Antibody Fv design against a DUF465 domain-containing protein from Rhodobacterales

Target sequence: MSHVPHELADEFPHAGPALHELRQTNTHAARLMDEYHEINRTLHRVETNVEPMCDVEALRLRKMRMTLKDEIARLLRDHAPA

Starting Fv: VH: QVQLVQSGAEVKKPGSSVKVSCKASGGSFSNYAISWVRQAPGQGLEWMGGIIPKFDAINYAQKFQGRVTITADESTSTAYMELSSLRSEDTAVYYCARRGFLERPKLNEVWGKGTTVTVSS VL: QSVLTQPPSVSAAPGQKVTISCSGSSSNMEGKYVSWYQQLPGTAPKLLIYDNNNRASGIPDRFSGSKSGTSATLGITGLQTGDEADYYCGTGESILTLTSVFGGGTKLTVL

This is the structural model for those sequences.
């Protein structure tokens, strides 16, 4: 049984209901979350030696994941109930 | 306000290479994806590849793998597409397009006017 | 031929409505986002619709998009002679690419 680190639930503890609601009501947010998930699964395969990748490419993917996380965080803040 | 200015028309012989430039004016280059799309006379749109300059992340259409090279220079806000081993079938208008990949509510997709490349013997 | 299938041509009179279809396989359409482009004669393509049904900036509301299952539709009401153009659907968009899969295109003639 393996844990995939850096899932959005891990990165935003206590924000599960808000992430779910944001995904259901904002198509752009849903797309960003899907792309985050895809990159994160790729990095997990690399970091568990299932898929080869050079260090430069892996660093590029980690920067992209960070950029997506920051934008998702911004969308969560903007989603907050009035 | 942002315009994509492409290099001028080219006439090339078979077997040679062409390098087309695409410069963004009036705007920032950060957080953008750049795509190259061509259109042969009387034909539809065909994606060739793209780049995100911030990450140096590059993707090519399988059809062009090995013949196309896409690069970008963030300091000049210019992307380049080079196609080698030209054939008459490569005669087309070559477009660049740019879009912010994080800015959906403010989506601003901009296309260059195209660069005509004619390959003839 | 094209991964996304469009009718080769459609026509209608000024003031009327047309629809342009775009269909593909489940792998190209299910859970995917569709864009629509207008290409006026002698010009570059212009984005009309993104994310299935959102109008791009400056596009009048007589242009609309919808998607159901493996099919997407561009609707144009109040046709004008200036709407005479080629129209393309597209998919395959990701953070790494813009639209990377295009339909074969539809020529709209306004009679």

The site is a helical surface of the target. In the starting design, heavy-chain CDR-H2 lies against target Arg60, Lys63, Met64 and Thr67, while CDR-H3 reaches His28, Thr67 and Glu71. Light-chain CDR-L1 rests on target Thr27 and Arg31, and CDR-L3 on Glu35, Met64 and Leu68.

All structures are models, and whether an edit strengthens, weakens or maintains binding is decided by computation, without measurement. Each candidate is built on and compared with the reference, the best design up to that point. Numbering is sequential along each chain, and residues not labelled heavy-chain or light-chain belong to the target.

Candidate 1 has two CDR-H2 edits: asparagine in place of heavy-chain Phe55 and tryptophan in place of heavy-chain Asp56. Both original residues hydrogen-bond to Arg60 through the backbone, and the phenyl ring lies against Arg60, Lys63, Met64 and Thr67. Predicted affinity falls. The complex cannot be modelled reliably, so the new contacts are unknown. Losing the ring is a plausible cause, but the two edits cannot be separated.

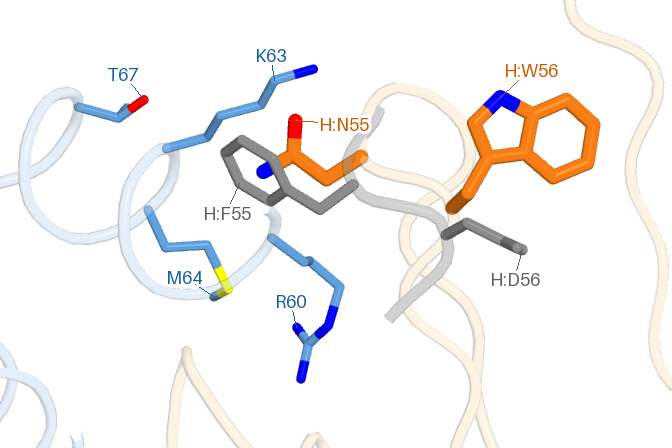
Asparagine at heavy-chain 55 and tryptophan at 56 near target Arg60, Lys63, Met64 and Thr67, with old side chains gray, new ones orange and target residues blue. The close-ups each come from a single predicted structure, whose polar contacts are dashed; the text goes by what most predictions agree on, which may be fewer bonds.

Candidate 2 puts tryptophan in place of heavy-chain Arg104, a CDR-H3 residue that only grazes His28. Predicted affinity is about unchanged. The tryptophan lies against Asn26, His28 and Leu75 and makes a backbone hydrogen bond to Arg74. Light-chain Tyr33 gains a hydrogen bond to Asp34, while heavy-chain Leu102 loses its backbone bond to His28. The gains and the loss may offset each other.

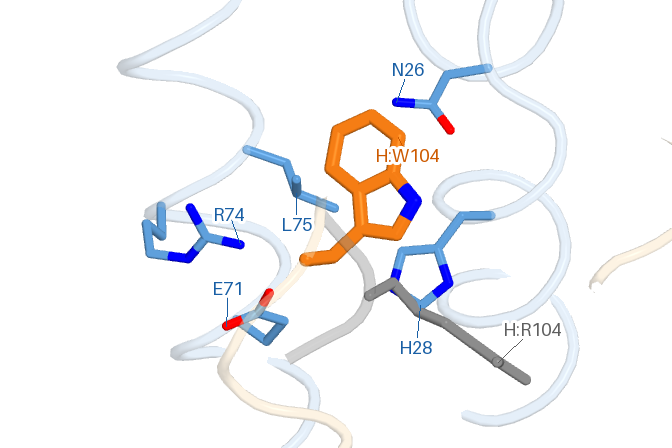
Tryptophan at heavy-chain 104 with target Asn26, His28, Glu71, Arg74 and Leu75, the old binder overlaid on the new pose.

Candidate 3 has leucine in place of light-chain Tyr33, whose ring rests on Thr27 and Arg31 from CDR-L1. The edit is expected to make little difference. Leucine only brushes Arg31, which suggests that the tyrosine's particular contacts are dispensable when another sizeable side chain replaces it.

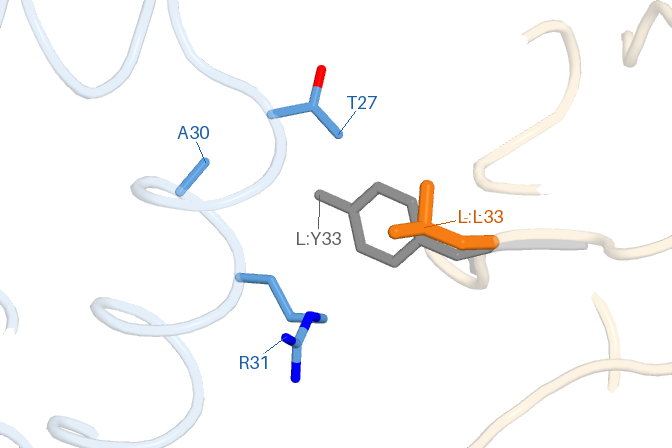
Leucine at light-chain 33 beside target Thr27, Ala30 and Arg31.

Candidate 4 tries serine in place of the same light-chain Tyr33, removing the ring from Thr27 and Arg31. This is expected to hurt, and no dependable pose emerges. Since leucine is tolerated, serine is probably too small to cover this part of the helix.

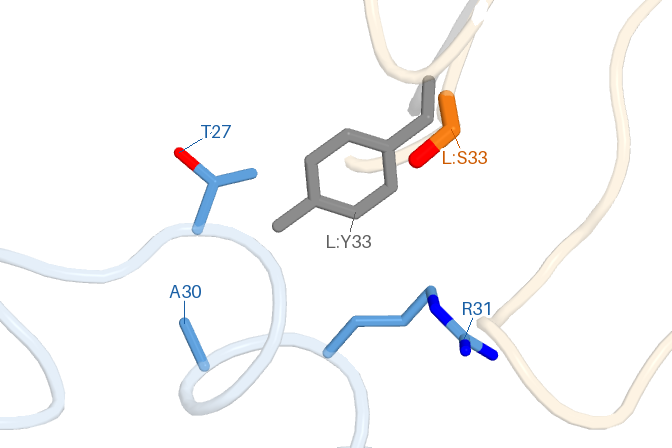
Serine at light-chain 33, overlaid on the reference pose, with target Thr27, Ala30 and Arg31.

In candidate 5, serine stands in place of heavy-chain Arg104 and its glancing contact with His28. Predicted affinity holds level. The serine has no consistent contact with the target, and light-chain Tyr33 again picks up a hydrogen bond to Asp34. With both a large and a small replacement accepted, this position seems to contribute little.

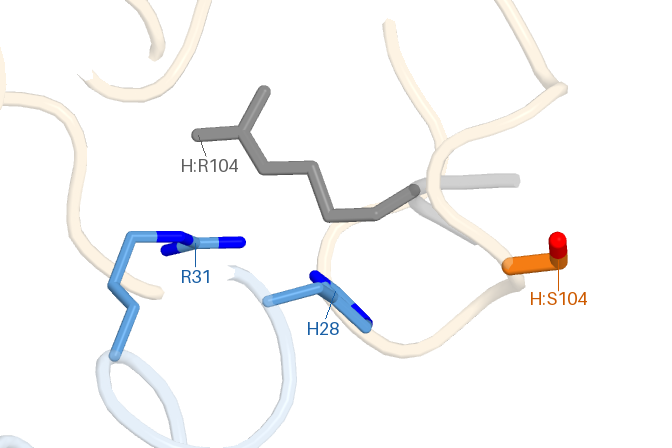
Serine at heavy-chain 104 with target His28 and Arg31.

Candidate 6 puts methionine in place of heavy-chain Phe55, the ring lying across Arg60, Lys63, Met64 and Thr67. Predicted affinity falls sharply, and the model settles on no trustworthy arrangement. Methionine is hydrophobic but flexible and narrow. The patch likely needs a broad, rigid face against Met64 and the aliphatic stems of Arg60 and Lys63.

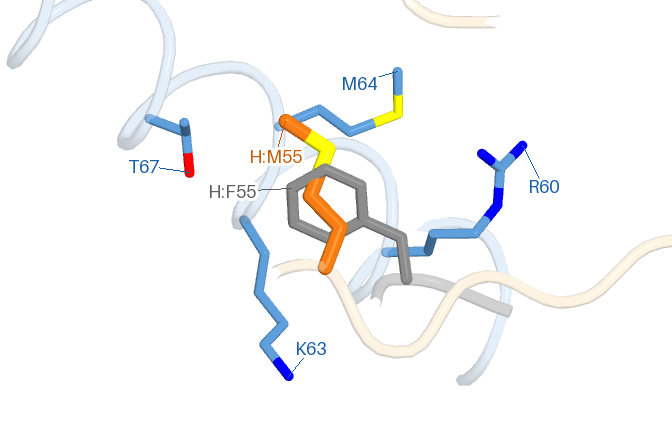
Methionine at heavy-chain 55 with target Arg60, Lys63, Met64 and Thr67.

Candidate 7 has proline in place of light-chain Glu93, a CDR-L3 residue in marginal contact with Arg31. The edit is expected to help, and this candidate becomes the reference. Proline itself only skims Glu35. Elsewhere, light-chain Leu96 meets Ile39, light-chain Tyr33 hydrogen-bonds to Asp34 and heavy-chain Lys54 makes a backbone bond to Lys63, while heavy-chain Leu102 loses its bond to His28. The benefit is probably indirect: proline may stiffen the loop, and it removes a negative charge near an acidic stretch of the target.

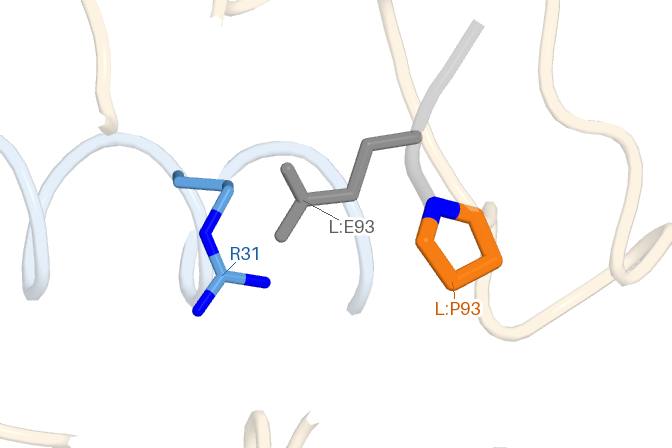
Proline at light-chain 93 with target Arg31.

Candidate 8 puts glycine in place of heavy-chain Asp56, which hydrogen-bonds to Arg60 through its backbone. Predicted affinity stays much the same. Glycine keeps that bond, so the acidic side chain appears unnecessary. The bond from heavy-chain Lys54 to Lys63 disappears without evident cost.

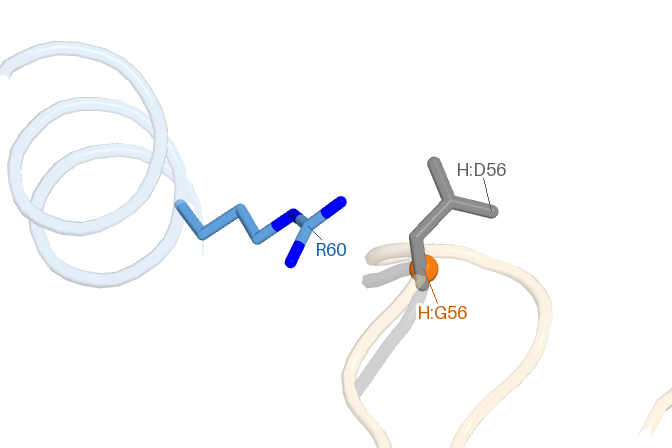
Glycine at heavy-chain 56 beside target Arg60.

Candidate 9 places lysine in CDR-H2 in place of heavy-chain Ala57, which scarcely reaches Arg60 and Met64. Predicted affinity rises, and the lysine joins the light-chain proline in a new reference. It forms a salt bridge with target Glu57 and lies along Arg60 and Met64, although heavy-chain Lys54 loses its bond to Lys63. Lysine likely suits the spot because its hydrocarbon stem covers the nearby surface while its charged tip reaches the glutamate.

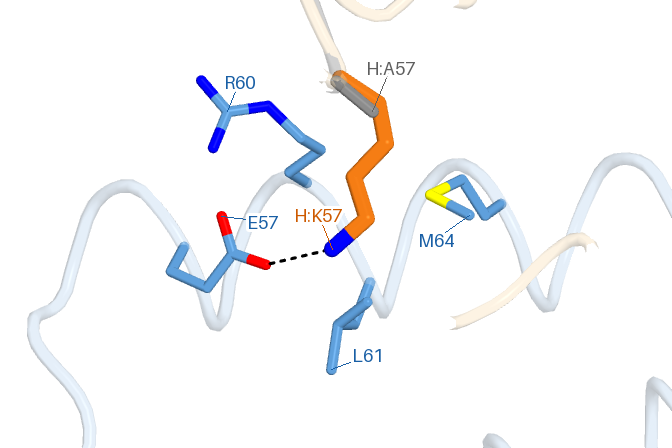
Lysine at heavy-chain 57 with target Glu57, Arg60, Leu61 and Met64.

Candidate 10 combines glycine in place of heavy-chain Asn108 with aspartate in place of light-chain Ser94. The asparagine has no stable target contact, and the serine lightly touches Glu35 and Glu38. Together the edits are expected to be neutral. The glycine makes no stable contact either, and the aspartate sits close to the like-charged Glu38. Heavy-chain Phe101 gains packing on Met64 and Leu68, and light-chain Ile95 meets Glu38 but loses a backbone bond to Glu35. Added packing may balance the repulsion, though neither edit is tested alone.

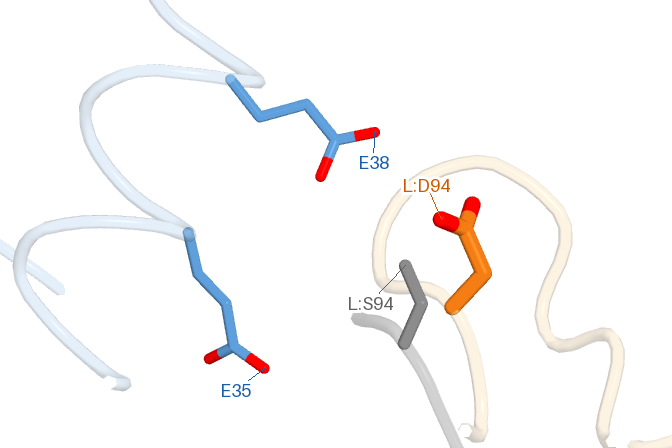
Aspartate at light-chain 94 with target Glu35 and Glu38.

Candidate 11 has asparagine in place of light-chain Ile95, which lies against Glu35 and hydrogen-bonds to it through the backbone. This is expected to hurt badly. The asparagine still touches and hydrogen-bonds to Glu35, and heavy-chain Phe101 and Leu102 gain packing on Met64 and Leu68 respectively, so the contacts do not explain the drop. One possibility is that a polar amide is costly to bury near the hydrophobic Ile39, Met64 and Leu68.

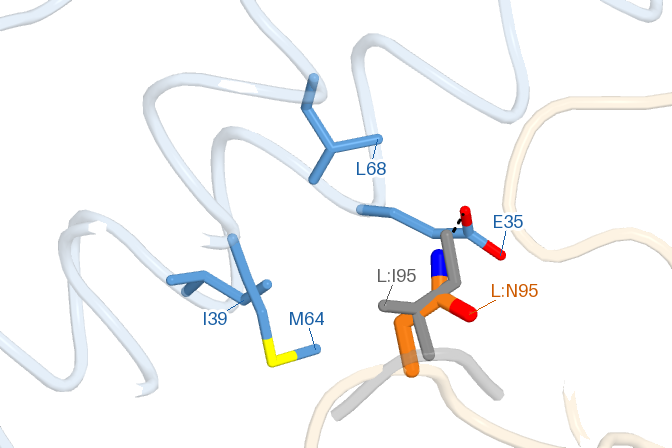
Asparagine at light-chain 95 with target Glu35, Ile39, Met64 and Leu68.

Candidate 12 puts arginine in place of light-chain Ser94, at the fringe of Glu35 and Glu38. Predicted affinity barely moves, although the arginine forms a salt bridge with Glu38. Neither charge at this position has made a clear difference, perhaps because it is exposed to water, which weakens charge interactions.

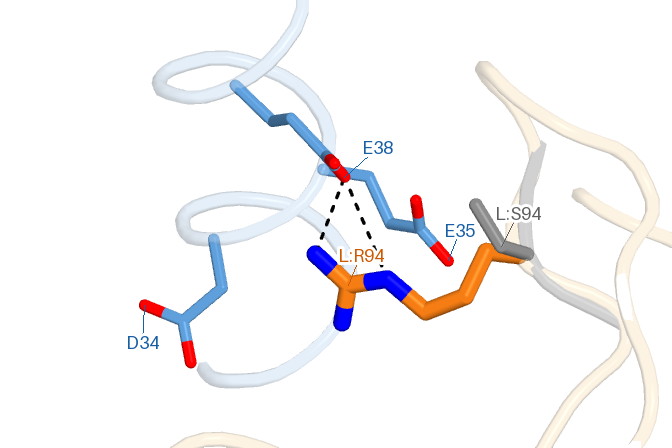
Arginine at light-chain 94 with target Asp34, Glu35 and Glu38.

Candidate 13 tries histidine in place of light-chain Tyr33, which in the current reference rests on Arg31 and hydrogen-bonds to Asp34. The edit is expected neither to help nor to hurt. Histidine preserves both interactions and also touches Ala30. Taken with leucine and serine, this suggests that adequate bulk matters more here than a specific side chain.

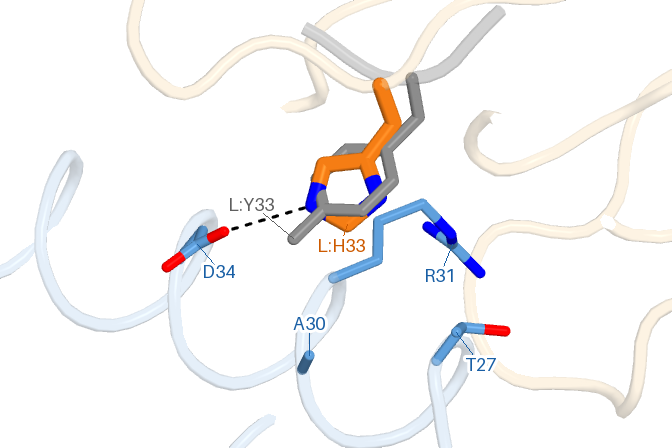
Histidine at light-chain 33 with target Thr27, Ala30, Arg31 and Asp34.

Candidate 14 has valine in place of heavy-chain Lys57, which pairs with target Glu57 and lies along Arg60 and Met64. Predicted affinity falls steeply. Valine retains only the Met64 contact. Heavy-chain Asp56 loses its backbone bond to Arg60 and light-chain Leu96 leaves Leu61, while light-chain Asp51 and Asn53 make new contacts around Thr27 and His28. A short, uncharged side chain cannot bridge to the glutamate, and the scattered changes suggest that the whole Fv shifts.

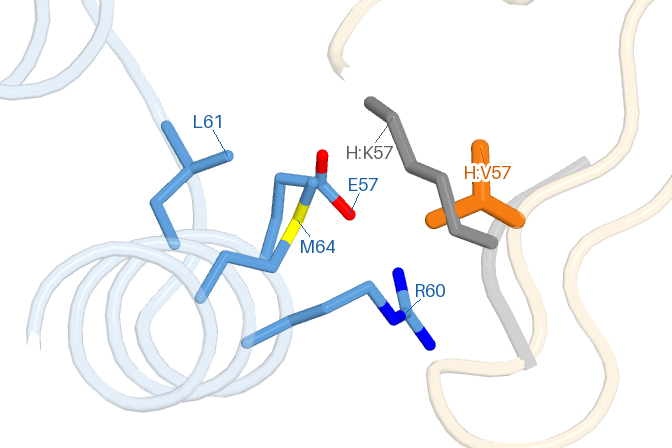
Valine at heavy-chain 57 with target Glu57, Arg60, Leu61 and Met64.

Candidate 15 puts asparagine in place of heavy-chain Asp56, whose contact is the backbone bond to Arg60. Predicted affinity is essentially steady. The bond survives, as it does with glycine, again implying that the backbone does the work. Heavy-chain Arg99 no longer sits close to the like-charged Arg31, with no apparent benefit.

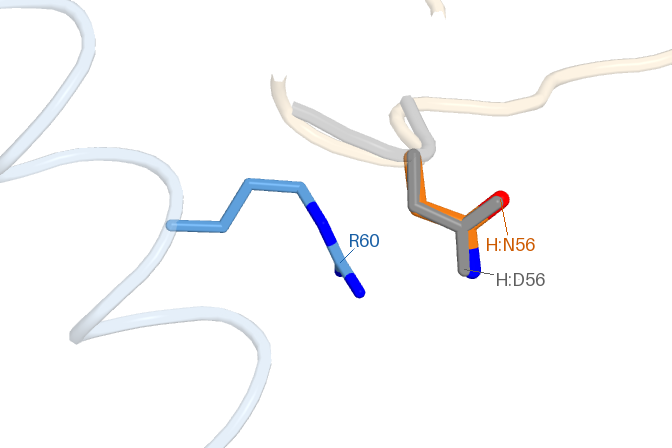
Asparagine at heavy-chain 56 beside target Arg60.

Candidate 16 pairs tyrosine in place of heavy-chain Phe101 with leucine in place of light-chain Ile95. The phenylalanine, in CDR-H3, grazes His28, Leu32 and Thr67, and the isoleucine packs against Glu35 with a backbone bond to it. The pair is expected to help, and both edits enter the reference. The tyrosine makes only faint contact with Arg31 and Leu32. The leucine keeps the Glu35 interactions and reaches Leu68, and light-chain Leu96 adds contact with Thr42. Closer hydrophobic packing by CDR-L3 is a reasonable explanation, but the gain cannot be assigned to either edit alone.

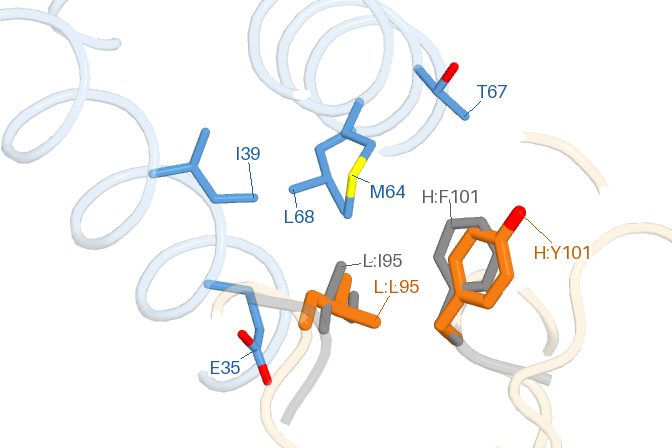
Leucine at light-chain 95 and tyrosine at heavy-chain 101, with target Glu35, Ile39, Met64, Thr67 and Leu68.

Candidate 16 is the best design overall, carrying heavy-chain Lys57 and Tyr101 and light-chain Pro93 and Leu95. Its predicted affinity is far above that of the starting Fv, and its interface is modelled with confidence.

Final Fv: VH: QVQLVQSGAEVKKPGSSVKVSCKASGGSFSNYAISWVRQAPGQGLEWMGGIIPKFDKINYAQKFQGRVTITADESTSTAYMELSSLRSEDTAVYYCARRGYLERPKLNEVWGKGTTVTVSS VL: QSVLTQPPSVSAAPGQKVTISCSGSSSNMEGKYVSWYQQLPGTAPKLLIYDNNNRASGIPDRFSGSKSGTSATLGITGLQTGDEADYYCGTGPSLLTLTSVFGGGTKLTVL

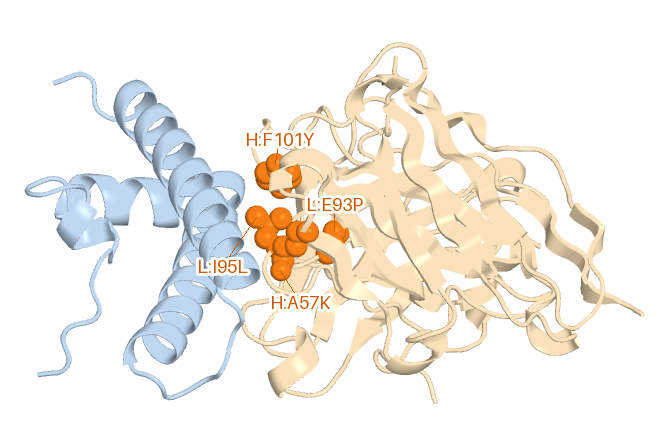
The whole final complex, with the target pale blue, the Fv pale orange and the side chains that differ from the start as orange spheres.

Against this target, the predictions favor a CDR-H2 with phenylalanine at heavy-chain 55, covering Arg60, Lys63, Met64 and Thr67, and a long, positively charged side chain at heavy-chain 57, reaching target Glu57. In CDR-L3 they favor proline at light-chain 93 and a branched hydrophobic residue at 95, against Glu35 and near Leu68. Light-chain 33 needs some bulk beside Arg31, which tyrosine, histidine or leucine supplies. Light-chain Leu96, on Glu38, Ile39, Thr42 and Leu61, and heavy-chain Leu102, on Thr67, Leu68 and Glu71, also make up much of the modelled interface, though no edit tests them.

Heavy-chain 56 accepts glycine or asparagine with its backbone bond intact, and extra contacts at heavy-chain 104 or a salt bridge from light-chain 94 bring no clear predicted gain. The models argue against giving up the ring at heavy-chain 55, trading the lysine at heavy-chain 57 for a short neutral residue, shrinking light-chain 33 to serine, or putting a polar amide at light-chain 95.